Biochemist: A glutamate on one of the target's helices is ringed by the nanobody's CDR2 loop. The target is a nucleotidyltransferase domain-containing protein from Methanomicrobiales.

The target sequence: MGKPVLTELFKTEERIRILRYVAGQRQVTTTAVAGATETSKPLVSRYLRLLVKGGFCTQRGRAYTWNENARSLAVKRLLNIDLLAAAVPLPEWSRGIGIYGSYAEGTNTADSDLDLWVLVDEYTPDLEIPAARVEKDASAAAGTEANLLILTPERLSDLRETDQPFYTSLIRSSVTLEGASIDNA

The starting nanobody: QVQLVESGGGLVQAGGSLRLSCAVSGRTASLYEMGWFRQAPGKEREFVAGISPAGTLTYVADSAKGRFTISRDNAKNSVYLQMDSLKPEDTALYYCAATDIFSFRGVGNPKKYDYWGQGTQVTVSS

Computed backbone of the complex, before any changes:
Amino acid sequence: MGKPVLTELFKTEERIRILRYVAGQRQVTTTAVAGATETSKPLVSRYLRLLVKGGFCTQRGRAYTWNENARSLAVKRLLNIDLLAAAVPLPEWSRGIGIYGSYAEGTNTADSDLDLWVLVDEYTPDLEIPAARVEKDASAAAGTEANLLILTPERLSDLRETDQPFYTSLIRSSVTLEGASIDNA
Amino acid sequence: QVQLVESGGGLVQAGGSLRLSCAVSGRTASLYEMGWFRQAPGKEREFVAGISPAGTLTYVADSAKGRFTISRDNAKNSVYLQMDSLKPEDTALYYCAATDIFSFRGVGNPKKYDYWGQGTQVTVSS
Repeated sequence: MGKPVLTELFKTEERIRILRYVAGQRQVTTTAVAGATETSKPLVSRYLRLLVKGGFCTQRGRAYTWNENARSLAVKRLLNIDLLAAAVPLPEWSRGIGIYGSYAEGTNTADSDLDLWVLVDEYTPDLEIPAARVEKDASAAAGTEANLLILTPERLSDLRETDQPFYTSLIRSSVTLEGASIDNA
Repeated sequence: QVQLVESGGGLVQAGGSLRLSCAVSGRTASLYEMGWFRQAPGKEREFVAGISPAGTLTYVADSAKGRFTISRDNAKNSVYLQMDSLKPEDTALYYCAATDIFSFRGVGNPKKYDYWGQGTQVTVSS
């Protein structure tokens, strides 16, 4: 019964803070979560049990592990998109901005890099400083190293011809945050 | 299919200068982020300097700041490392590296680079 748990999952800002932290870690304890989210241990304990009941976590002893089932992946993808859409708005010099890889799939862990793409008509030298700023803002928001792939239609075509495994993975996992998508090329 | 060939290494006395060159050949429609790395015997490879594909952004390691300058001439498909005020500690095999994925904050991470040259030896005598 997933629907009753959905109501309780997002009930308060405190619960959402706990959820973001737990979903981003491989494994947590009540104490670690309470410290990281500045929330009481009893509140954290109740919410972690809710996450176990809902199938989002598995408990073994004092440790809670984030599961990788369909619902858990969907929740993490939603949290990632919500965070990054606010942090990296569409730059005026680009046609589209998005994510790919583990953040787009909801499989990211604490060790994962954040993979972003921007779509532009042409690569020009005046893009380099603004692109570095996008990378910096995304890295700050996600708390991890961000990598920015600058794409043109020509570069997408080149990737399809010369690196099909990467191209296929990029298109399959891609989530457009704002503007034009890359899967029409 | 990208090939990198370093040149300009040699023997120089402390306080002297050398200019290293990296010639890039192969696929020519590409814009590569480029880096210089060095490795002394028994030590790990270390970042020296990096440059954005159009040359707008440059990065120099603290150990080389004020002494080394990286530049590029895209019409010649070449990247340069001007090394001034050389010290015996600069003795190393110097590598040129290239990637087509931008990671401006990760420019010093050798794992970000897909293509590497064979290196050119710089020896600084006291």

Structural biologist: That is the target's Glu128, numbering each chain sequentially, with no antibody scheme. Nearby, CDR3 meets a target strand around Asn147. Every structure and binding effect we discuss is computed, not measured. Each edit changes the nanobody and is compared with the parent, the best design so far.

Biochemist: What does p.Arg27Asp do?

Structural biologist: Arg27, in CDR1, only grazes the target's Thr162. The edit is predicted to weaken binding greatly, and the variant has no reliable placement. The target's Asp158 and Glu161 lie on that helix, so an added negative charge is probably repelled.

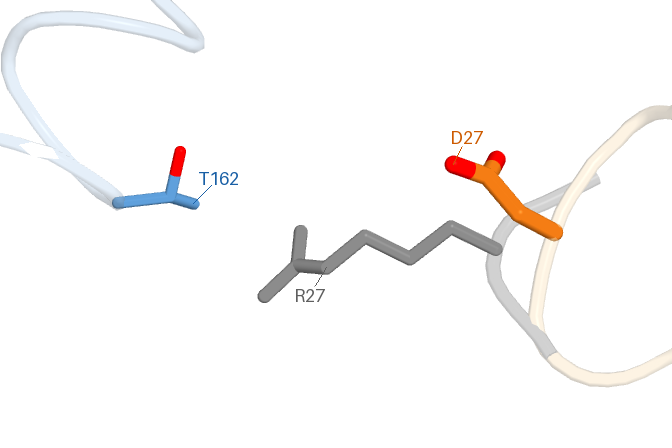
p.Arg27Asp overlaid on the parent's pose near Thr162, with the old side chain gray, the new one orange and target residues blue. Throughout, dashed lines are the polar contacts of just the one model drawn; the text counts only contacts that most of the models share.

Biochemist: And p.Ser52Glu, in CDR2?

Structural biologist: Ser52 hydrogen-bonds to the target's Glu128. The predicted effect is strongly negative, with no trustworthy pose. A small hydroxyl suits a carboxylate partner, whereas a longer acid would likely crowd and repel it.

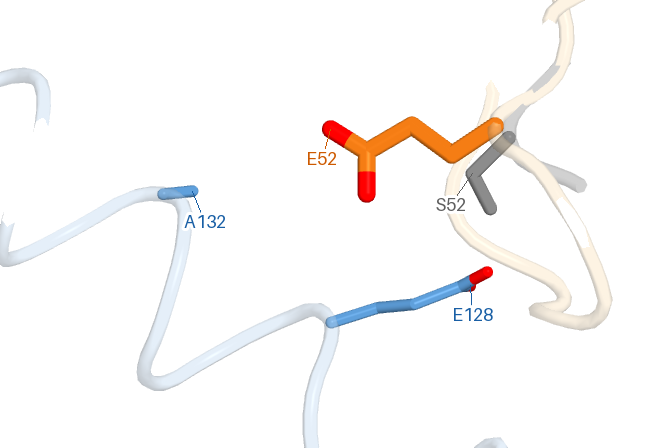
p.Ser52Glu overlaid on the parent's pose, with the target's Glu128 and Ala132.

Biochemist: How about p.Leu57Trp + p.Phe104Gln?

Structural biologist: Leu57 leans on the target's Glu128. Phe104, in CDR3, covers the target's Ala131 and Ala132, and its backbone bonds to Glu135. Together the edits are predicted to weaken binding severely, leaving the placement uncertain. Extra bulk at 57 or lost nonpolar cover at 104 could be responsible.

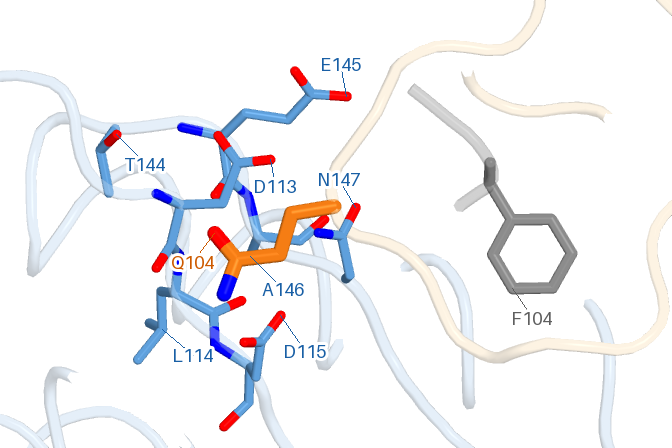
p.Phe104Gln overlaid on the parent's pose, with target residues including Asp113, Glu145 and Asn147.

Biochemist: What happens with p.Lys112Asp?

Structural biologist: Lys112 of CDR3 forms salt bridges with the target's Asp113 and Glu145 and a hydrogen bond with Asn147. A large negative effect is predicted, and no dependable complex emerges. Putting an acid among acids presumably turns attraction into repulsion.

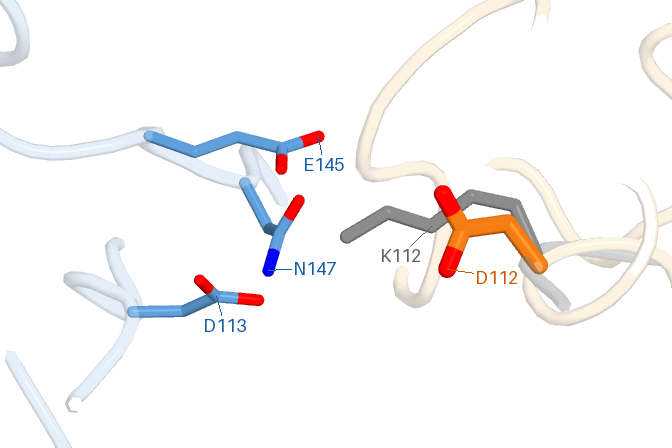
p.Lys112Asp overlaid on the parent's pose, with the target's Asp113, Glu145 and Asn147.

Biochemist: And p.Arg27Gln + p.Ser103Gly?

Structural biologist: Arg27 brushes the target's Thr162, while Ser103 hydrogen-bonds to its Asn147. This pair is predicted to weaken binding. Gln27 still brushes Thr162, Gly103 bonds through its backbone to the target's Glu135 instead, and the nanobody's Asp100 loses its backbone bond to the target's Arg155. CDR3 may have shifted, though the lost charge at 27 could also matter.

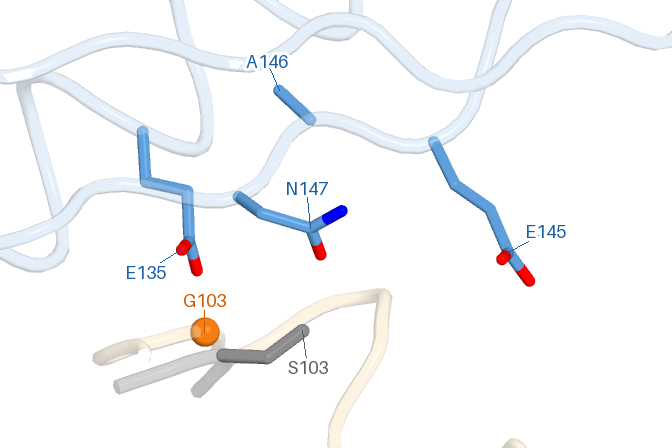
p.Ser103Gly with the target's Glu135, Glu145, Ala146 and Asn147.

Biochemist: What about p.Pro53His + p.Phe104Lys?

Structural biologist: Pro53 rests against the target's Tyr123, and Phe104 against its Ala131 and Ala132. The predicted effect is heavily negative, and the pose is unresolved. Both edits put polar groups where there was nonpolar contact, so either could be costly.

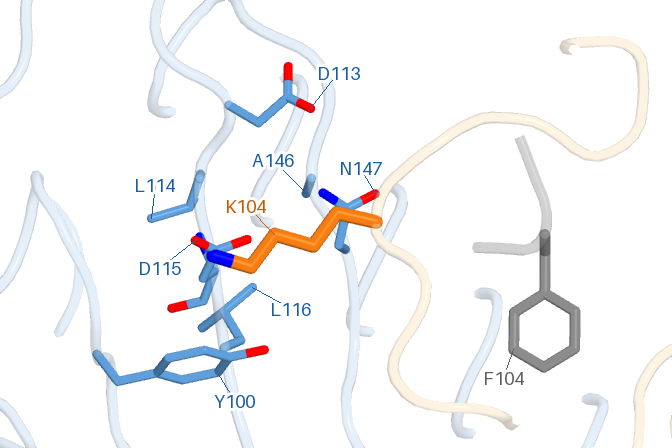
p.Phe104Lys overlaid on the parent's pose, with target residues including Tyr100, Asp113 and Asn147.

Biochemist: How does p.Ile101Leu + p.Phe102Tyr fare?

Structural biologist: Ile101 lightly contacts the target's Leu148, Leu149 and Arg155. Phe102 sits against the target's Tyr123 and Ile150 and pairs backbone to backbone with Leu148. The combination is predicted to weaken binding. Leu101 now reaches the target's Leu149 and Phe166, and Tyr102 adds Arg155 to the old ring contacts, but the backbone pairing disappears. That loss may outweigh the new packing.

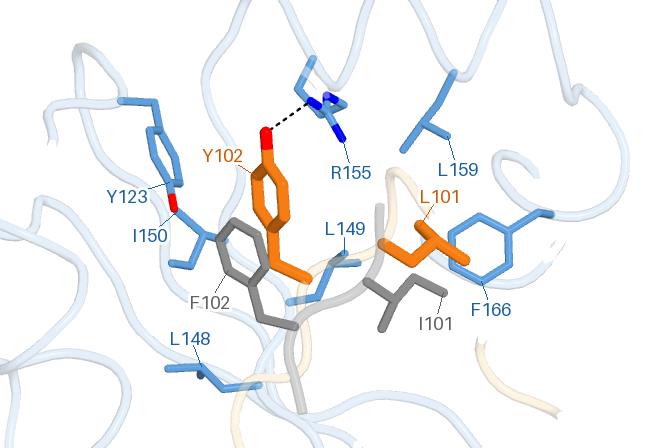
p.Ile101Leu + p.Phe102Tyr with target residues including Tyr123, Leu148, Leu149, Ile150, Arg155 and Phe166.

Biochemist: And p.Thr56Gly + p.Phe104Leu?

Structural biologist: Thr56 lies against the target's Glu128 and Ile129, bonding to Glu128 through both hydroxyl and backbone. Phe104 covers the target's Ala131 and Ala132. Here the predicted effect is very negative. Gly56 keeps only the backbone bond, and Leu104 loses Ala131 while retaining Ala132 and the backbone bond to Glu135. The nanobody's Ala54 gains contact with the target's Tyr123, but both smaller residues probably leave the helix less well covered.

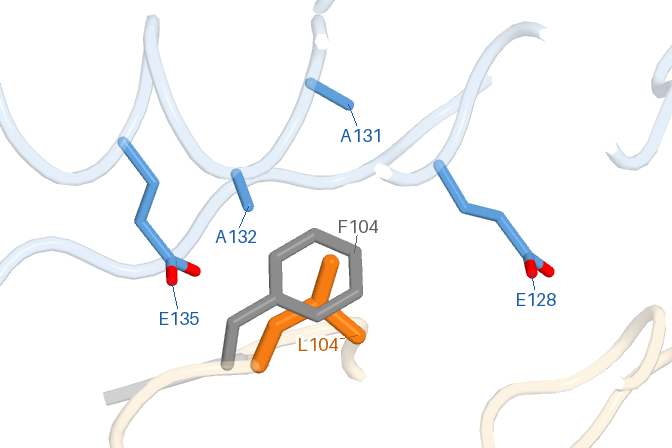
p.Phe104Leu with the target's Glu128, Ala131, Ala132 and Glu135.

Biochemist: What does p.Ile101Pro do?

Structural biologist: Ile101 skims the target's Leu148, Leu149 and Arg155. Proline is predicted to weaken binding sharply, with no credible placement. It restricts the backbone and lacks an amide hydrogen, which may disturb neighboring Phe102's pairing with the target strand.

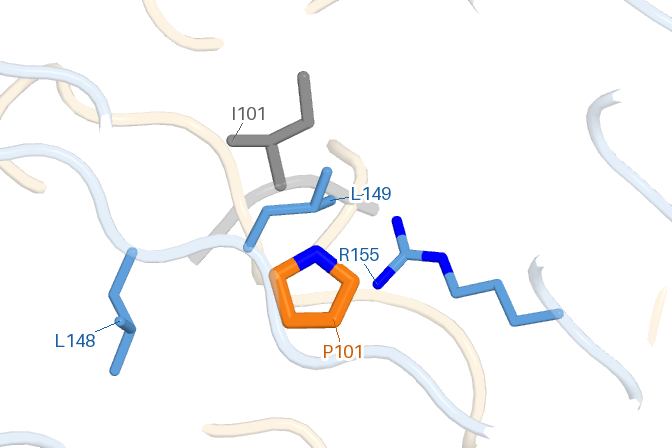
p.Ile101Pro overlaid on the parent's pose, with the target's Leu148, Leu149 and Arg155.

Biochemist: And p.Gly55Asp?

Structural biologist: Gly55 makes only glancing contact with the target's Glu128. The predicted effect is large and negative. Asp55 makes the same faint contact, so contacts alone don't explain it. The CDR2 turn may need glycine's backbone freedom, or the acid may be unwelcome near Glu128.

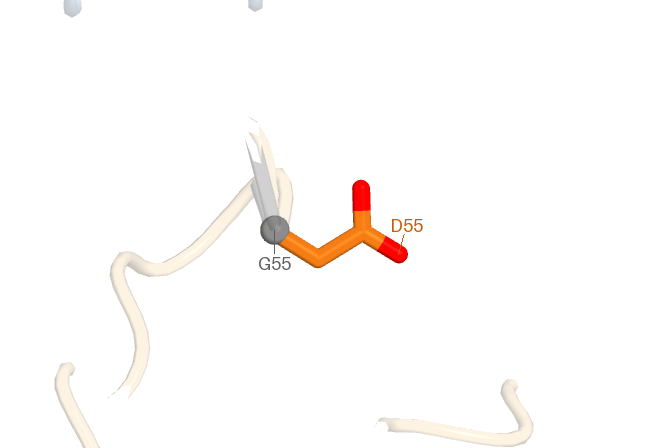
p.Gly55Asp, with no target residue close enough to be drawn.

Biochemist: What comes of p.Phe102Gly?

Structural biologist: Phe102 has its ring against the target's Tyr123 and Ile150 and its backbone paired with Leu148. Removing the ring is predicted to weaken binding. Gly102 merely grazes the target's Glu135 and strand, and the pairing is gone, although the nanobody's Ile101 gains the target's Phe166. The ring likely both fills a nonpolar patch and holds the backbone in register.

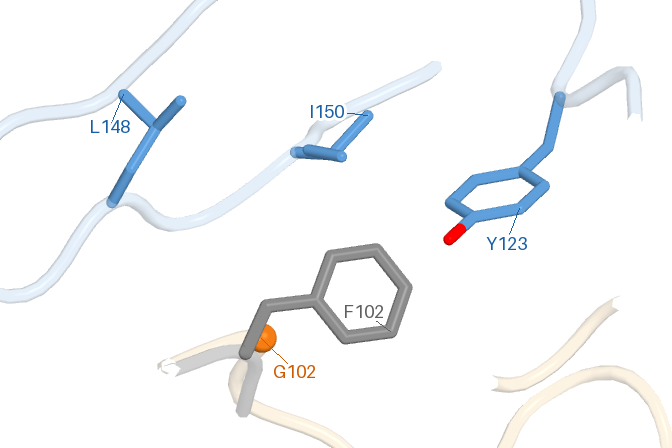
p.Phe102Gly with the target's Tyr123, Leu148 and Ile150.

Biochemist: How about p.Pro53Tyr + p.Ser103Thr?

Structural biologist: Pro53 contacts the target's Tyr123, and Ser103 bonds to its Asn147. The predicted effect is markedly negative. Tyr53 keeps Tyr123 and adds packing and a hydrogen bond with the target's Arg155, which also bonds to the backbone of the nanobody's Leu31. Thr103 switches to the target's Glu135. Added contacts guarantee nothing: losing Asn147 or proline's rigidity may cost more.

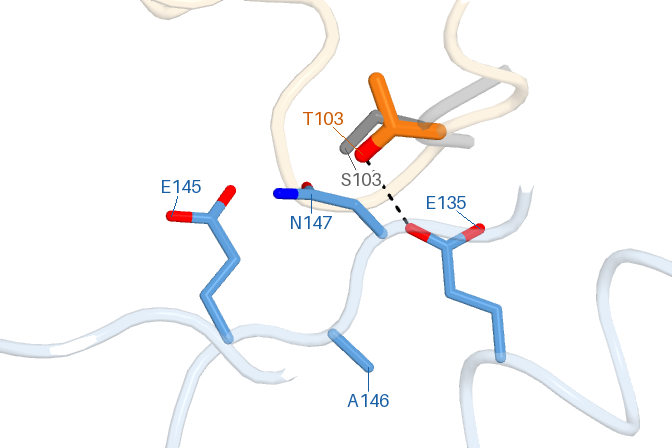
p.Ser103Thr with the target's Glu135, Glu145, Ala146 and Asn147.

Biochemist: And p.Ala29Gly?

Structural biologist: Ala29, in CDR1, has no lasting contact with the target. The edit is predicted to strengthen binding, so this variant becomes the parent. Gly29 has no lasting contact either, but the nanobody's Phe102 now also meets the target's Glu128. Any benefit seems indirect, and the local contacts don't explain it.

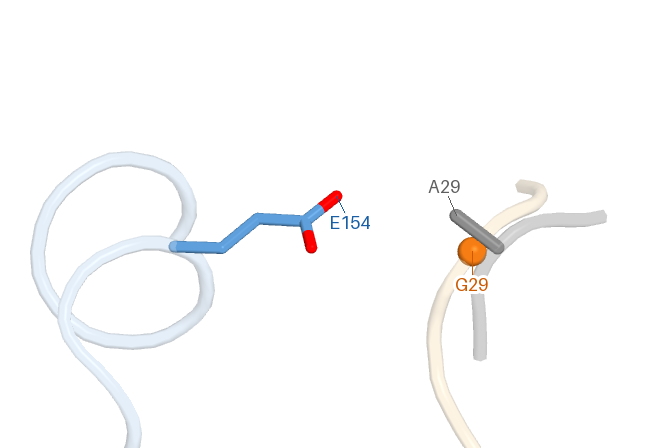
p.Ala29Gly with the target's Glu154.

Biochemist: What about p.Asp100Gly on that parent?

Structural biologist: Asp100 formed a salt bridge with the target's Arg155 at the start, but in this parent it just rests against it and bonds through its backbone. The predicted effect is positive, and the edit is carried forward. Gly100 keeps the backbone bond. An acid without a steady salt bridge may not repay the cost of shedding its water.

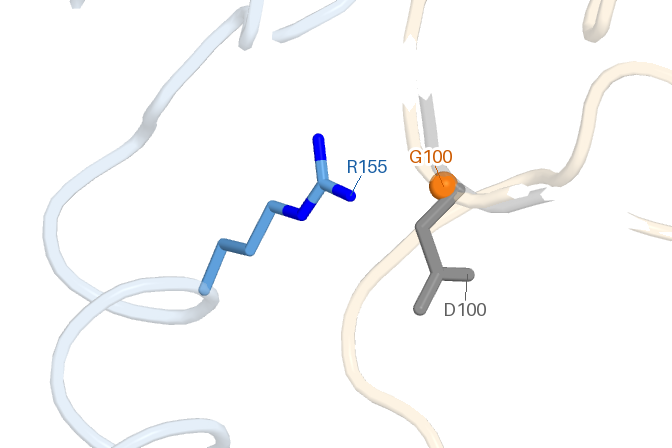
p.Asp100Gly with the target's Arg155.

Biochemist: And p.Leu57Gly + p.Ile101Val?

Structural biologist: Leu57 leans on the target's Glu128, and Ile101 now sits against its Asn147 and Leu149. The pair is predicted to weaken binding greatly, and no convincing pose remains. Both edits trim nonpolar side chains, which plausibly loosens the fit, but their shares can't be separated.

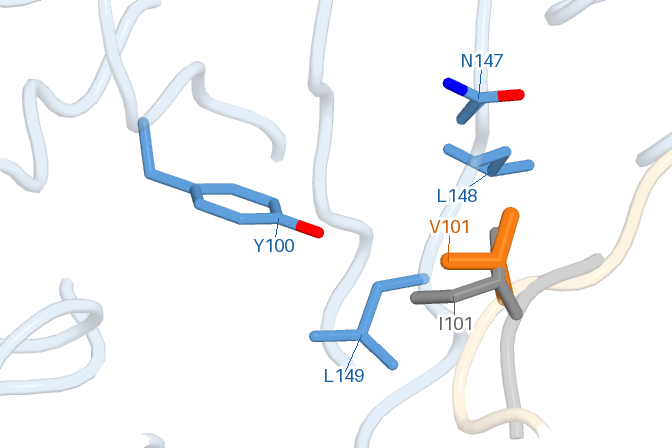
p.Ile101Val with the target's Tyr100, Asn147, Leu148 and Leu149.

Biochemist: What does p.Gly55Thr + p.Phe102Gln do?

Structural biologist: Gly55 brushes the target's Glu128. Phe102 now nestles among the target's Glu128, Ala131, Ala132, Leu148 and Ile150, still pairing with the Leu148 backbone. A strongly negative effect is predicted. The nanobody adopts a different pose, in which neither new residue holds a stable contact. A polar amide probably suits that largely nonpolar pocket poorly, and threonine may strain the CDR2 turn.

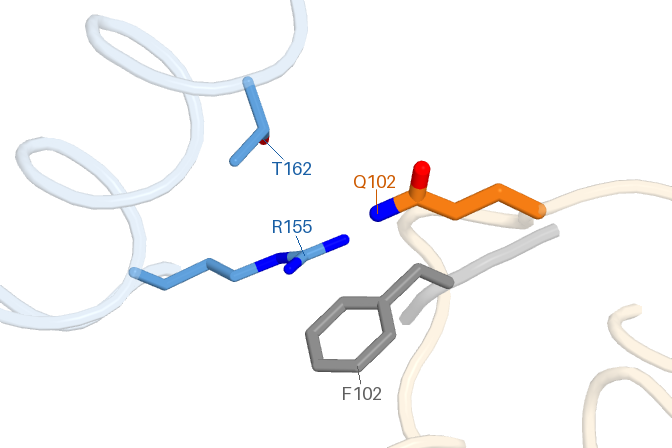
p.Phe102Gln with the parent overlaid on the variant's pose, beside the target's Arg155 and Thr162.

Biochemist: How about p.Thr56Val + p.Phe104Trp?

Structural biologist: Thr56 hydrogen-bonds to the target's Glu128 and Pro125 backbone, and lies against Glu128 and Ile129. In this parent, Phe104's only steady contact is its backbone bond to the target's Glu135. The edits are predicted to strengthen binding, and both enter the parent. Val56 gives up the hydroxyl's bonds, keeps the backbone bond to Glu128, and fits against Pro125, Glu128 and Ile129. Trp104 shows the same bond as before. A methyl may suit that nonpolar ledge better than a hydroxyl, but neither edit is tested alone.

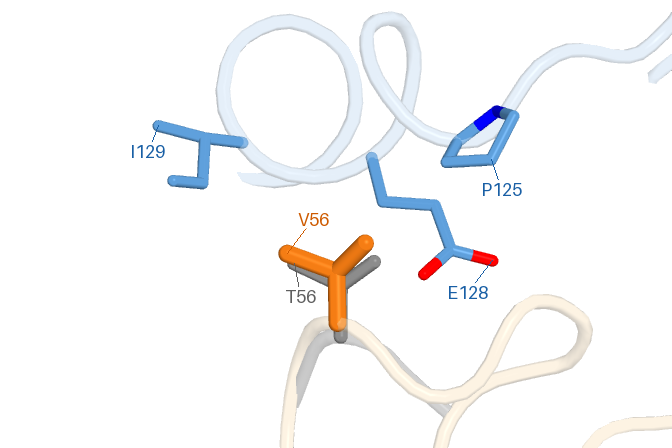
p.Thr56Val with the target's Pro125, Glu128 and Ile129.

Biochemist: And p.Gly29Arg?

Structural biologist: Gly29 now just skims the target's Glu154. The predicted effect is about neutral, so the parent stays. Arg29 finds no steady partner despite nearby acids, and probably remains in solvent. Since arginine does about as well as glycine, smallness alone can't explain the earlier gain here.

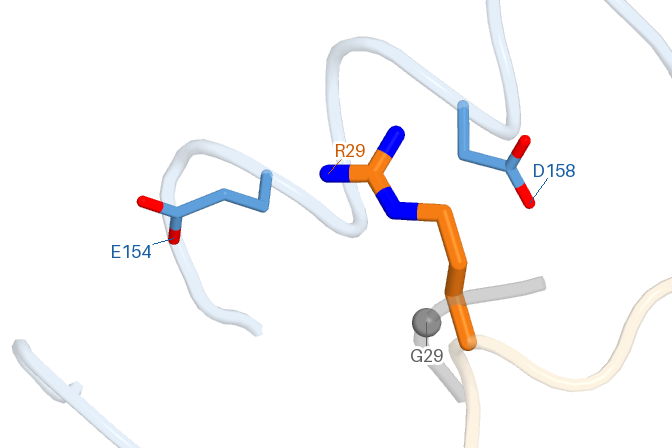
p.Gly29Arg with the target's Glu154 and Asp158.

Biochemist: Which design comes out best overall?

Structural biologist: The one carrying p.Ala29Gly + p.Thr56Val + p.Asp100Gly + p.Phe104Trp. It is predicted to bind far more strongly than the start, and its interface is modelled with confidence.

Its sequence: QVQLVESGGGLVQAGGSLRLSCAVSGRTGSLYEMGWFRQAPGKEREFVAGISPAGVLTYVADSAKGRFTISRDNAKNSVYLQMDSLKPEDTALYYCAATGIFSWRGVGNPKKYDYWGQGTQVTVSS

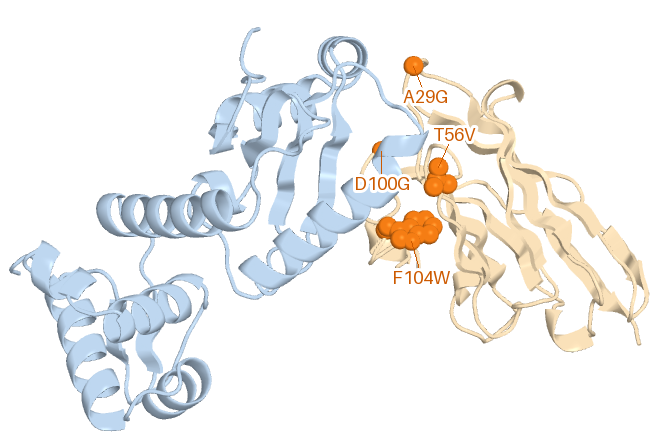
The final complex, with the target pale blue, the nanobody pale orange and side chains that differ from the start as orange spheres.

Biochemist: So what does this target want from a binder?

Structural biologist: The predictions favor a compact CDR2 around the target's Glu128: the nanobody's Ser52 as a hydrogen-bond donor, Gly55 in the turn, and backbone bonds from Ala54 and Val56. Pro53, Val56 and Leu57 supply nonpolar contact, though the evidence for those comes from paired edits.

In CDR3, they favor Phe102 between the target's helix and strand, its backbone paired with Leu148, flanked by nonpolar Ile101 and a Ser103 that reaches the target's Asn147. Glycine suffices at 100, where the backbone holds the target's Arg155. The backbones of Trp104 and Arg105 hold the target's Glu135, and a large aromatic seems to suit 104, again only from paired edits.

They also favor positive charges facing the target's acids: Lys112 against Asp113 and Glu145, and Arg27, which in the final design forms a salt bridge with Asp158. They argue against acids at the nanobody's 27, 52, 55 and 112, proline at 101, and removing the ring at 102.